# Editing a nanobody against a Roadblock/LAMTOR2 domain protein

The target was a Roadblock/LAMTOR2 domain-containing protein from Persephonella sp.

Target sequence: MATGRTLQALQECINYAKDELGDGLISSDIYSNDGLPVVEGYNTNPKASALFANITDYIRKAVVSSNFPNLGDYYLINLEDDRLVIVLLTESFQWQMLIDHRKIKLGYLFSIFFPEAIRRFKEAVLVS

Starting nanobody, numbered sequentially along the chain: QWQLVESGGGLVQAGGSLRLSCTASGFTSRLHISGWYRQTAGNEREWVAFIFERESTYYADSVKGRFTISRDNAKNTVYLQMNSLKPEDTAVYYCAAFGTRNDYLRIYWGQGTPVTVSS

Backbone model:
Amino acid sequence: MATGRTLQALQECINYAKDELGDGLISSDIYSNDGLPVVEGYNTNPKASALFANITDYIRKAVVSSNFPNLGDYYLINLEDDRLVIVLLTESFQWQMLIDHRKIKLGYLFSIFFPEAIRRFKEAVLVS
Amino acid sequence: QWQLVESGGGLVQAGGSLRLSCTASGFTSRLHISGWYRQTAGNEREWVAFIFERESTYYADSVKGRFTISRDNAKNTVYLQMNSLKPEDTAVYYCAAFGTRNDYLRIYWGQGTPVTVSS
Repeated sequence: MATGRTLQALQECINYAKDELGDGLISSDIYSNDGLPVVEGYNTNPKASALFANITDYIRKAVVSSNFPNLGDYYLINLEDDRLVIVLLTESFQWQMLIDHRKIKLGYLFSIFFPEAIRRFKEAVLVS
Repeated sequence: QWQLVESGGGLVQAGGSLRLSCTASGFTSRLHISGWYRQTAGNEREWVAFIFERESTYYADSVKGRFTISRDNAKNTVYLQMNSLKPEDTAVYYCAAFGTRNDYLRIYWGQGTPVTVSS
């Protein structure tokens, strides 16, 4: 199928997160800015994809209307029960991860995981 | 050229059933029809159901047990069987698909098919 190379590269991003975060990764999905899931993620949760696509859109609109700096490559939301949501961003796609941060050190996330995950995600959406 | 053609909407009594269809047609069938959204006036578009390439299905809580998504790959068609309809299901229903062109993933939407459920 003509979409197979792009979908394969996105699936490898999901696999990378599973391998690196282990049991600290609760769920992960990759979706368009409209919230349409594009691969079956890890413990796929389309409700979360729709929710965070809307949240991303809201943030983007709010910062633009306020002449505030635009949203960068990611954002995080701290949740109850030691949960952390990470959303990585490209121009057209978002990569959401729900993490149990009792099992993942924040220093590892910021220093090691994010730079590599962002690099992989950007390459995957540009697959040649 | 690709197009998504939706059908099956209409007026139905509460408790009734409808079957929506979404067919990808054109000179190439490079689209993967992935699911259904719905929208009521003044509200954001709401996810309803998805079917993934390996045929796993997922549903919004509000429709679980009542709606069934399925796919006929030979016809490039995705169906939404809607049973036990409620007035709250009244909306314009849109199908969505994705495909690649020149190594970019692109999202396509159908035109929408209105569904009205009268009490």

All structures and outcomes here were predicted by a model, not measured, and real binding may differ.

## Round 1: S34W

S34W, in CDR1, made a poorer predicted binder than the starting design. The serine had only grazed target L36, and with tryptophan the model could not place the nanobody confidently. There may be too little room here for such a large ring. The starting design remained the current lead.

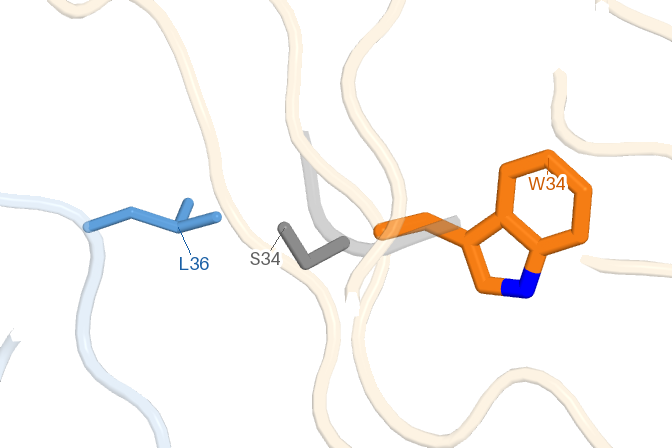
S34W beside target L36, with the old side chain in gray, the new one in orange and the target in blue. These views use one predicted model apiece and draw its polar contacts as dashes; only those that persist from model to model count as bonds in the text.

## Round 2: I33T

With I33T, also in CDR1, predicted binding was stronger, and this design became the current lead. Isoleucine had made no consistent contact, whereas threonine rested against target P37 and hydrogen-bonded to the backbone of target V38. Threonine keeps a branched shape but adds a hydroxyl, which probably suits an exposed stretch of backbone.

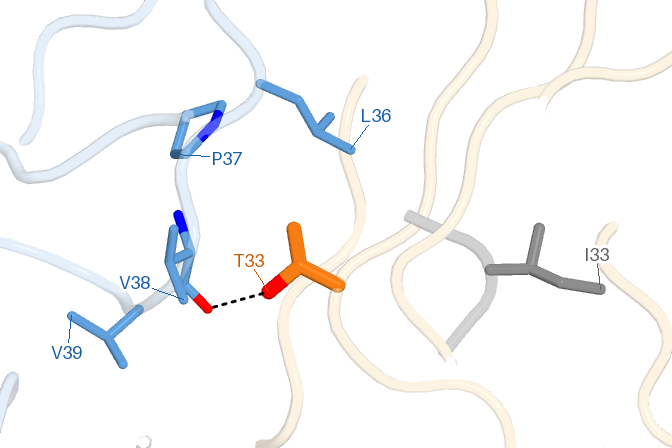
I33T with target L36, P37, V38 and V39, the old binder overlaid on the new pose.

## Round 3: E53L+Y58N

The CDR2 pair E53L+Y58N scored far below the current lead, and no reliable binding arrangement emerged. Binder E53 had only brushed target L7, but binder Y58 had lain against target T44 and P46 and hydrogen-bonded to E40. Losing that ring is a plausible cause, though the two edits cannot be separated.

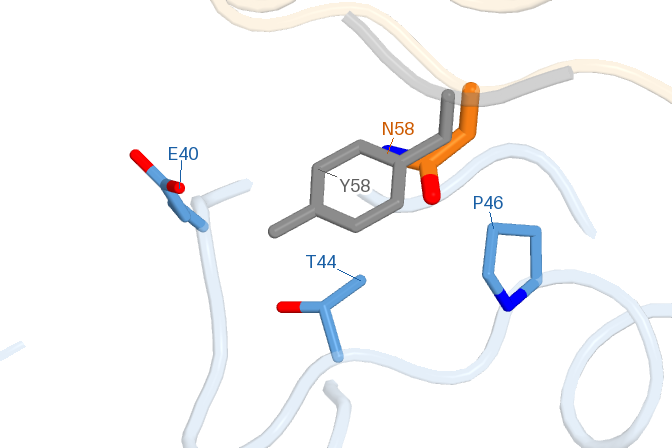
Y58N with target E40, T44 and P46.

## Round 4: E53K

The modelled interaction got weaker with E53K. The glutamate's faint touch on target L7 disappeared, and lysine found no lasting partner. Reversing the charge may have affected CDR2 or the wider electrostatics, but so small a change in contacts does not explain the result.

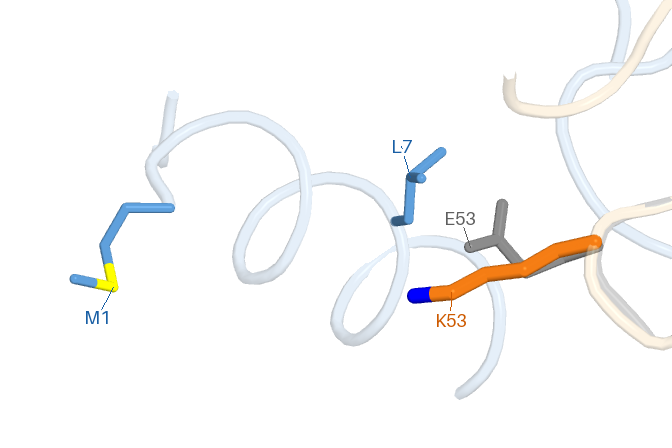
E53K with target M1 and L7.

## Round 5: H32D+F52L+Y58N

H32D+F52L+Y58N was far inferior by the score. In the current lead, binder H32 met target L7, F52 covered target P37, V39, E40 and T44, and Y58 extended that cover to target P46. With all three rings replaced, the model found no convincing complex. Too much contact surface was probably removed, although no single edit can be blamed.

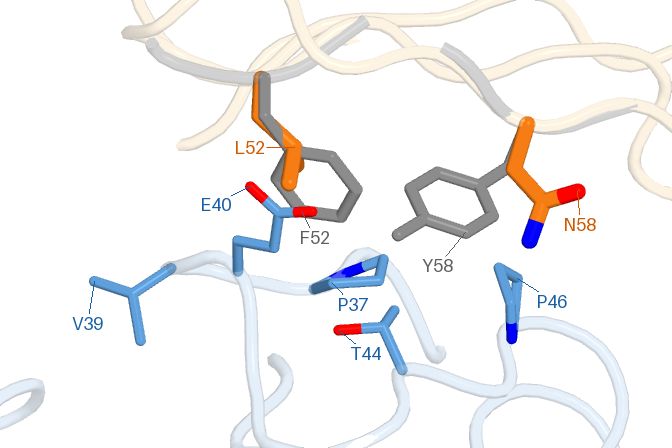
F52L+Y58N with target P37, V39, E40, T44 and P46, the variant overlaid on the earlier design's pose.

## Round 6: F52E

Predicted binding was much weaker with F52E alone, and the nanobody's placement became uncertain. The phenylalanine had spread across target P37, V39, E40 and T44. Glutamate offers little nonpolar surface to that patch and would bring a negative charge near target E40, so both shape and charge probably counted against it.

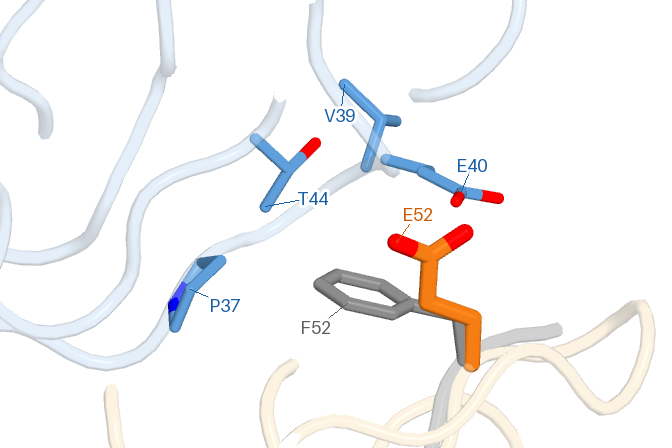
F52E with target P37, V39, E40 and T44, the variant overlaid on the earlier design's pose.

## Round 7: F52N+S56R

F52N+S56R, both in CDR2, scored below the current lead. Arginine turned the serine's hydrogen bond with target E40 into a salt bridge, while binder Y58 lost its own bond to that glutamate. Asparagine kept none of the phenylalanine's packing. The new charge pair apparently could not make up for the missing ring.

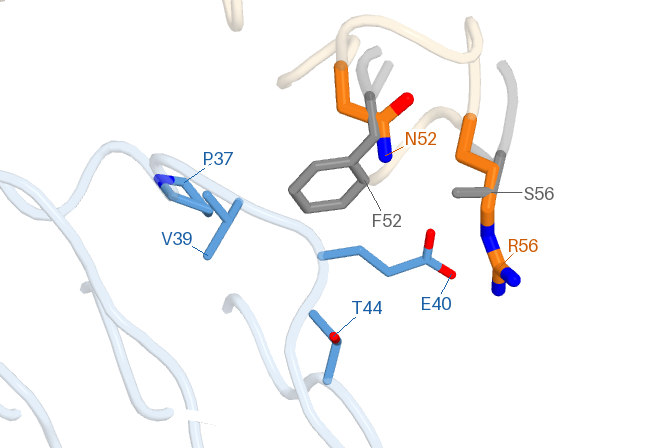
F52N+S56R with target P37, V39, E40 and T44.

## Round 8: F98E+I107V

In CDR3, F98E+I107V gave a poorer predicted binder. Binder F98 had reached target S32, L36, V38 and F93, of which glutamate kept only V38. Valine still met target L36, as isoleucine had. Putting a charge against this largely hydrophobic patch looks the likelier cause, though neither edit was tried alone.

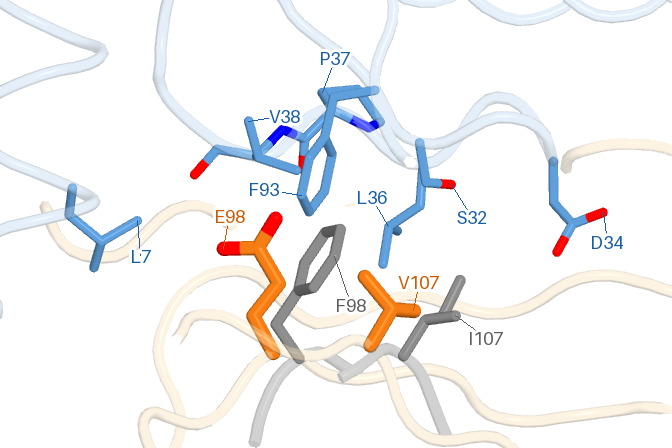
F98E+I107V with target L7, S32, D34, L36, P37, V38 and F93.

## Round 9: R30L

R30L left predicted binding about the same and was not carried forward. This CDR1 arginine had only skimmed target M1, and leucine made no regular contact, as might be expected at the rim of an interface. Elsewhere, binder D61 lost its salt bridge to target K47 with no evident net cost.

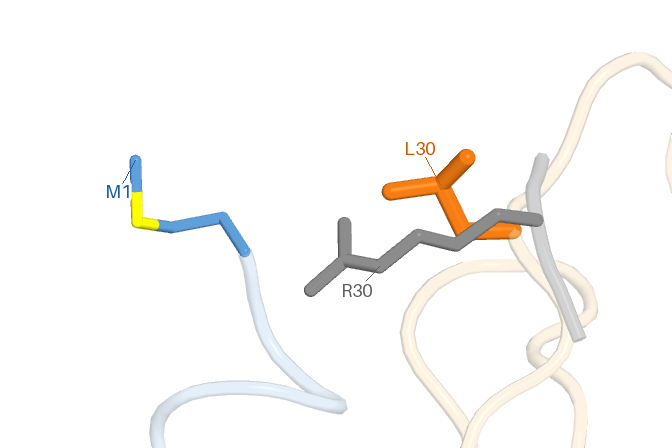
R30L with target M1.

## Round 10: H32F+F52H

The modelled interaction got much weaker with H32F+F52H. At binder position 32, phenylalanine met target L7 just as histidine had. At 52, the smaller, more polar histidine kept target E40 but let go of P37, V39 and T44. The hydrogen bonds from binder T33 and Y58 also vanished, suggesting that the disturbance spread beyond the edited sites.

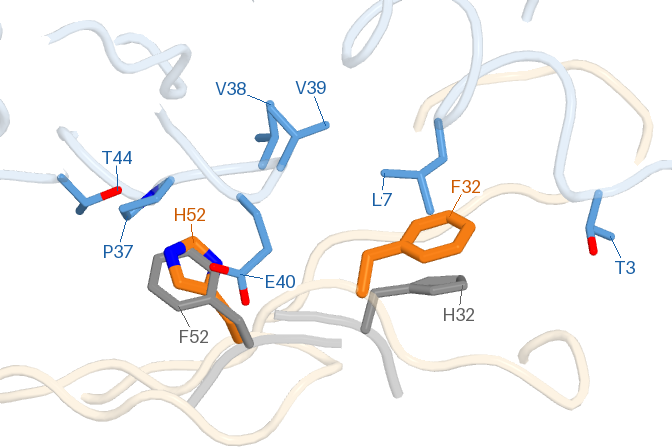
H32F+F52H with target T3, L7, P37, V38, V39, E40 and T44.

## Round 11: Y58F+A97V+L105F

Y58F+A97V+L105F scored far below the current lead. Without its hydroxyl, binder residue 58 lost the hydrogen bond to target E40 but stayed against T44 and P46. In CDR3, residue 97 remained marginal to target L36, while residue 105 traded target L7 for T3, T6, F93 and S128. Wider contact did not mean a better fit, and which edit did the damage is unclear.

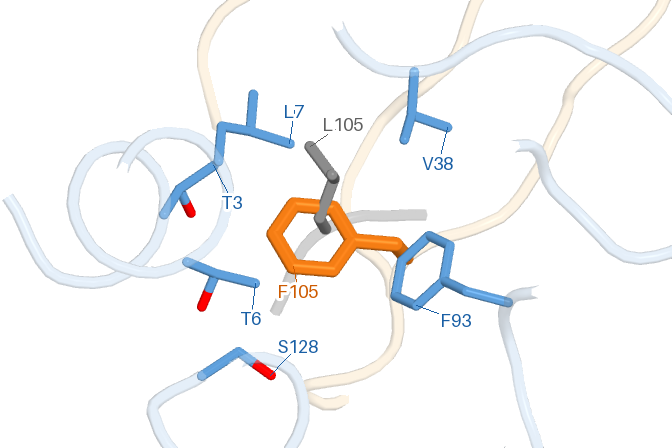
L105F with target T3, T6, L7, V38, F93 and S128.

## Round 12: E53R

E53R was inferior by the score. Arginine exchanged the glutamate's glancing contact with target L7 for equally faint ones with target M1 and A2. Leucine, lysine and arginine at this position had now all appeared in lower-scoring designs, which suggests a role for the glutamate that its contacts do not reveal.

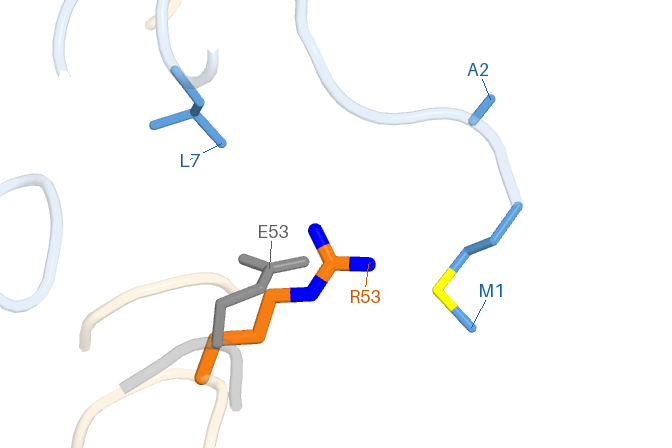
E53R with target M1, A2 and L7.

## Round 13: T100F+Y104I

In CDR3, T100F+Y104I gave a better predicted binder, and both edits joined I33T in the current lead. Threonine had touched only target T3, whereas phenylalanine also reached T6 and L7 on a helix. Isoleucine gave up the tyrosine's contact with target S128, and binder L105 picked up target F93. The added hydrophobic packing may explain the gain, but Y104I could also have contributed.

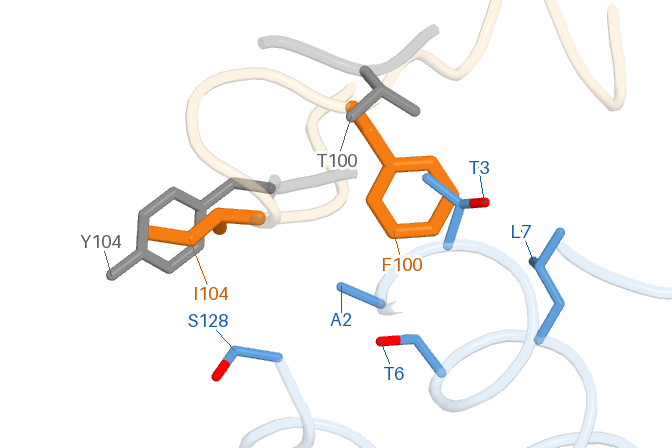
T100F+Y104I with target A2, T3, T6, L7 and S128.

## Round 14: G35F+Y58L

G35F+Y58L scored about level with the current lead and was not kept. In CDR1, glycine had scarcely reached target L36, while phenylalanine lay against both L36 and P37. However, binder F50 lost target L36 and binder T33 lost target P37, so the ring seems mainly to have redistributed the packing. Leucine at 58 held on to target T44 and P46 without the tyrosine's hydrogen bond to E40.

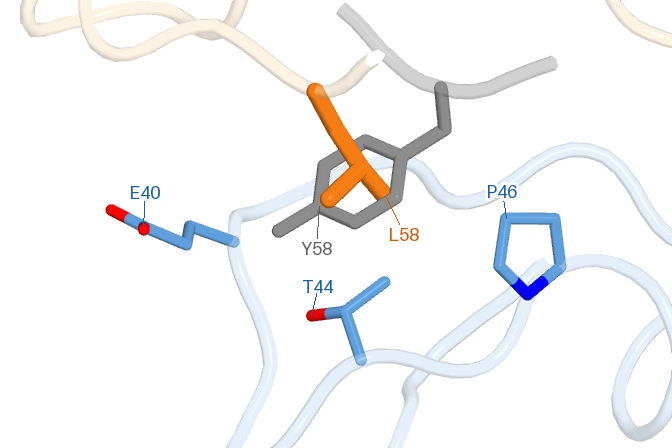
Y58L with target E40, T44 and P46.

## Round 15: H32A+F52H

Predicted binding was far weaker with H32A+F52H. Alanine hardly reached target L7, where binder H32 had rested. Histidine at 52 kept target V39 and E40 and added a hydrogen bond to the E40 backbone, but lost P37 and T44. Both designs containing F52H thus fared badly, which points toward that edit without isolating it.

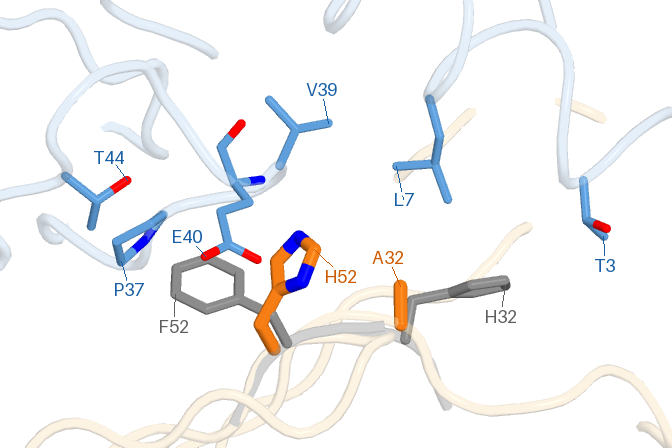
H32A+F52H with target T3, L7, P37, V39, E40 and T44.

## Round 16: T33P

T33P made a much poorer predicted binder. Threonine had nestled against target L36 and P37 and bonded to the V38 backbone. Proline kept none of this, and neighbouring binder H32 lost target L7. Proline has neither a hydroxyl nor a backbone NH to donate a hydrogen bond, and its rigid ring may also have reshaped CDR1.

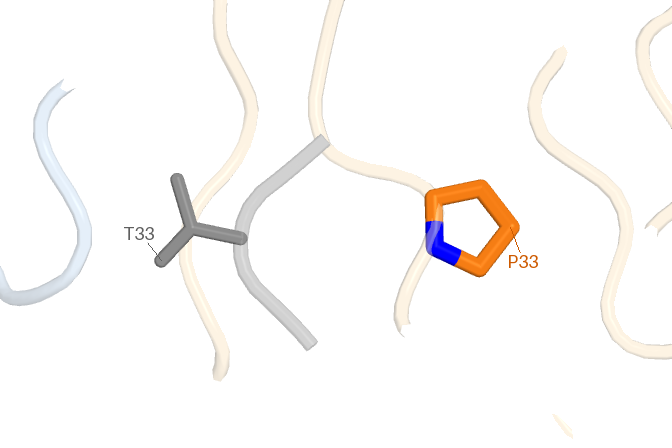
T33P, with the old binder overlaid on the new pose and no target residue near enough to draw.

## Round 17: S34R+A97L+D103N

S34R+A97L+D103N was far inferior by the score. Arginine lost the serine's light touch on target L36, and residue 97 still only grazed it. In CDR3, N103 kept target A2 and added S128, while framework W109 lost its hydrogen bond to target D34. These modest changes do not explain so large a drop. Bulkier residues at 34 and 97 may have crowded the nanobody's own fold.

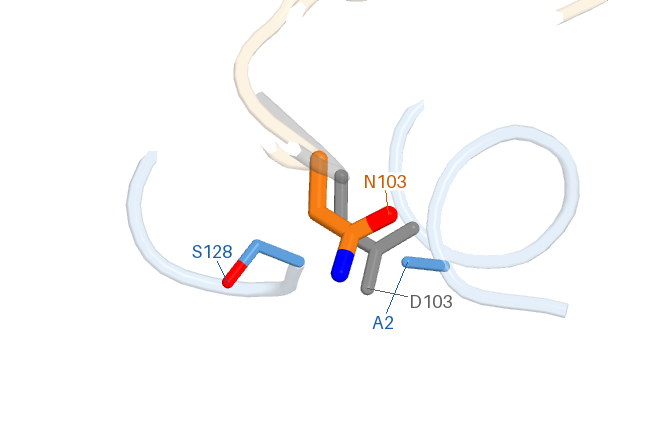
D103N with target A2 and S128.

## Round 18: S34A+R54T+S56K

The modelled interaction got stronger with S34A+R54T+S56K, and all three edits entered the current lead. Lysine replaced the serine's hydrogen bond to target E40 with a salt bridge, as binder Y58 lost its bond there. Binder A34 still only brushed target L36, and T54 lightly touched target E40, where arginine had had no regular partner.

Binder T33 and Y37 also gained hydrogen bonds to the backbone of target P37 and D34, respectively. Pairing a positive charge with E40 while keeping F52 is a plausible explanation, but the credit belongs to the three edits together.

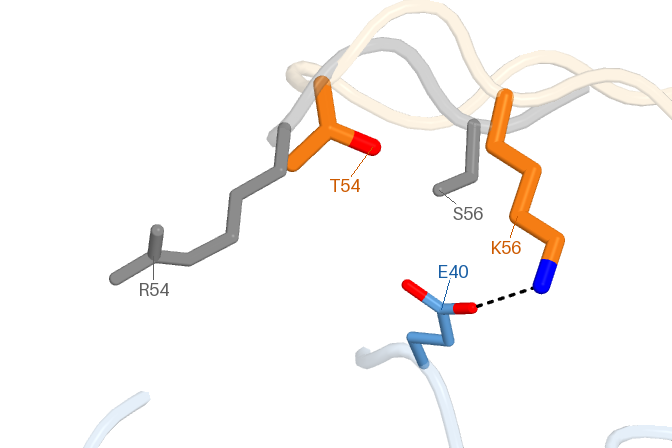
R54T+S56K with target E40.

## The resulting design

The best design carried I33T+S34A+R54T+S56K+T100F+Y104I. It scored far above the starting nanobody, and the model was moderately confident in its interface.

Final sequence: QWQLVESGGGLVQAGGSLRLSCTASGFTSRLHTAGWYRQTAGNEREWVAFIFETEKTYYADSVKGRFTISRDNAKNTVYLQMNSLKPEDTAVYYCAAFGFRNDILRIYWGQGTPVTVSS

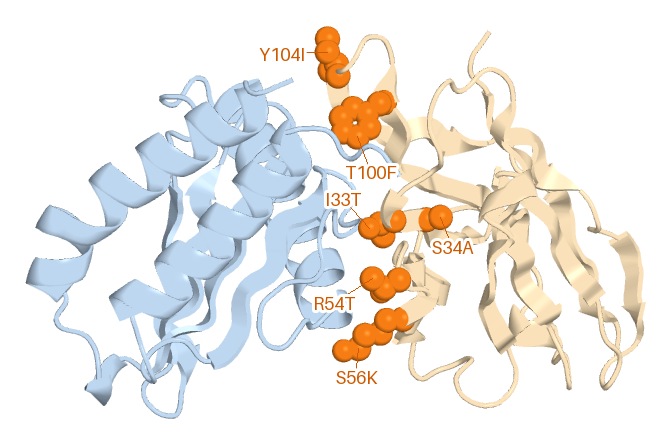
The whole final complex, with the target in pale blue, the binder in pale orange and side chains that differ from the start as orange spheres.

## What this target wants from a binder

The predictions favor nonpolar cover over the target's exposed residues from L36 to P46. Binder F52 lay across target P37, V39, E40 and T44, and binder F98 across target S32, L36, V38 and F93. Every design that replaced either ring scored lower. Binder W47, F50 and I107 added to this cover, while Y37 and W109 hydrogen-bonded around target D34. At binder position 58, packing against target T44 and P46 seemed to matter more than the hydroxyl.

The predictions also favor a few well-placed polar groups. Threonine at binder position 33, bonding to the target backbone, was the only gain traced to a single edit. Lysine at 56, facing target E40, looked useful, as did phenylalanine at 100 against target T3 and L7, but each arrived with other edits.

The results argue against polar or charged replacements at binder positions 52 and 98, proline at 33, and replacing E53. They also favor keeping position 34 small and, less certainly, position 97, even though both had little direct contact with the target.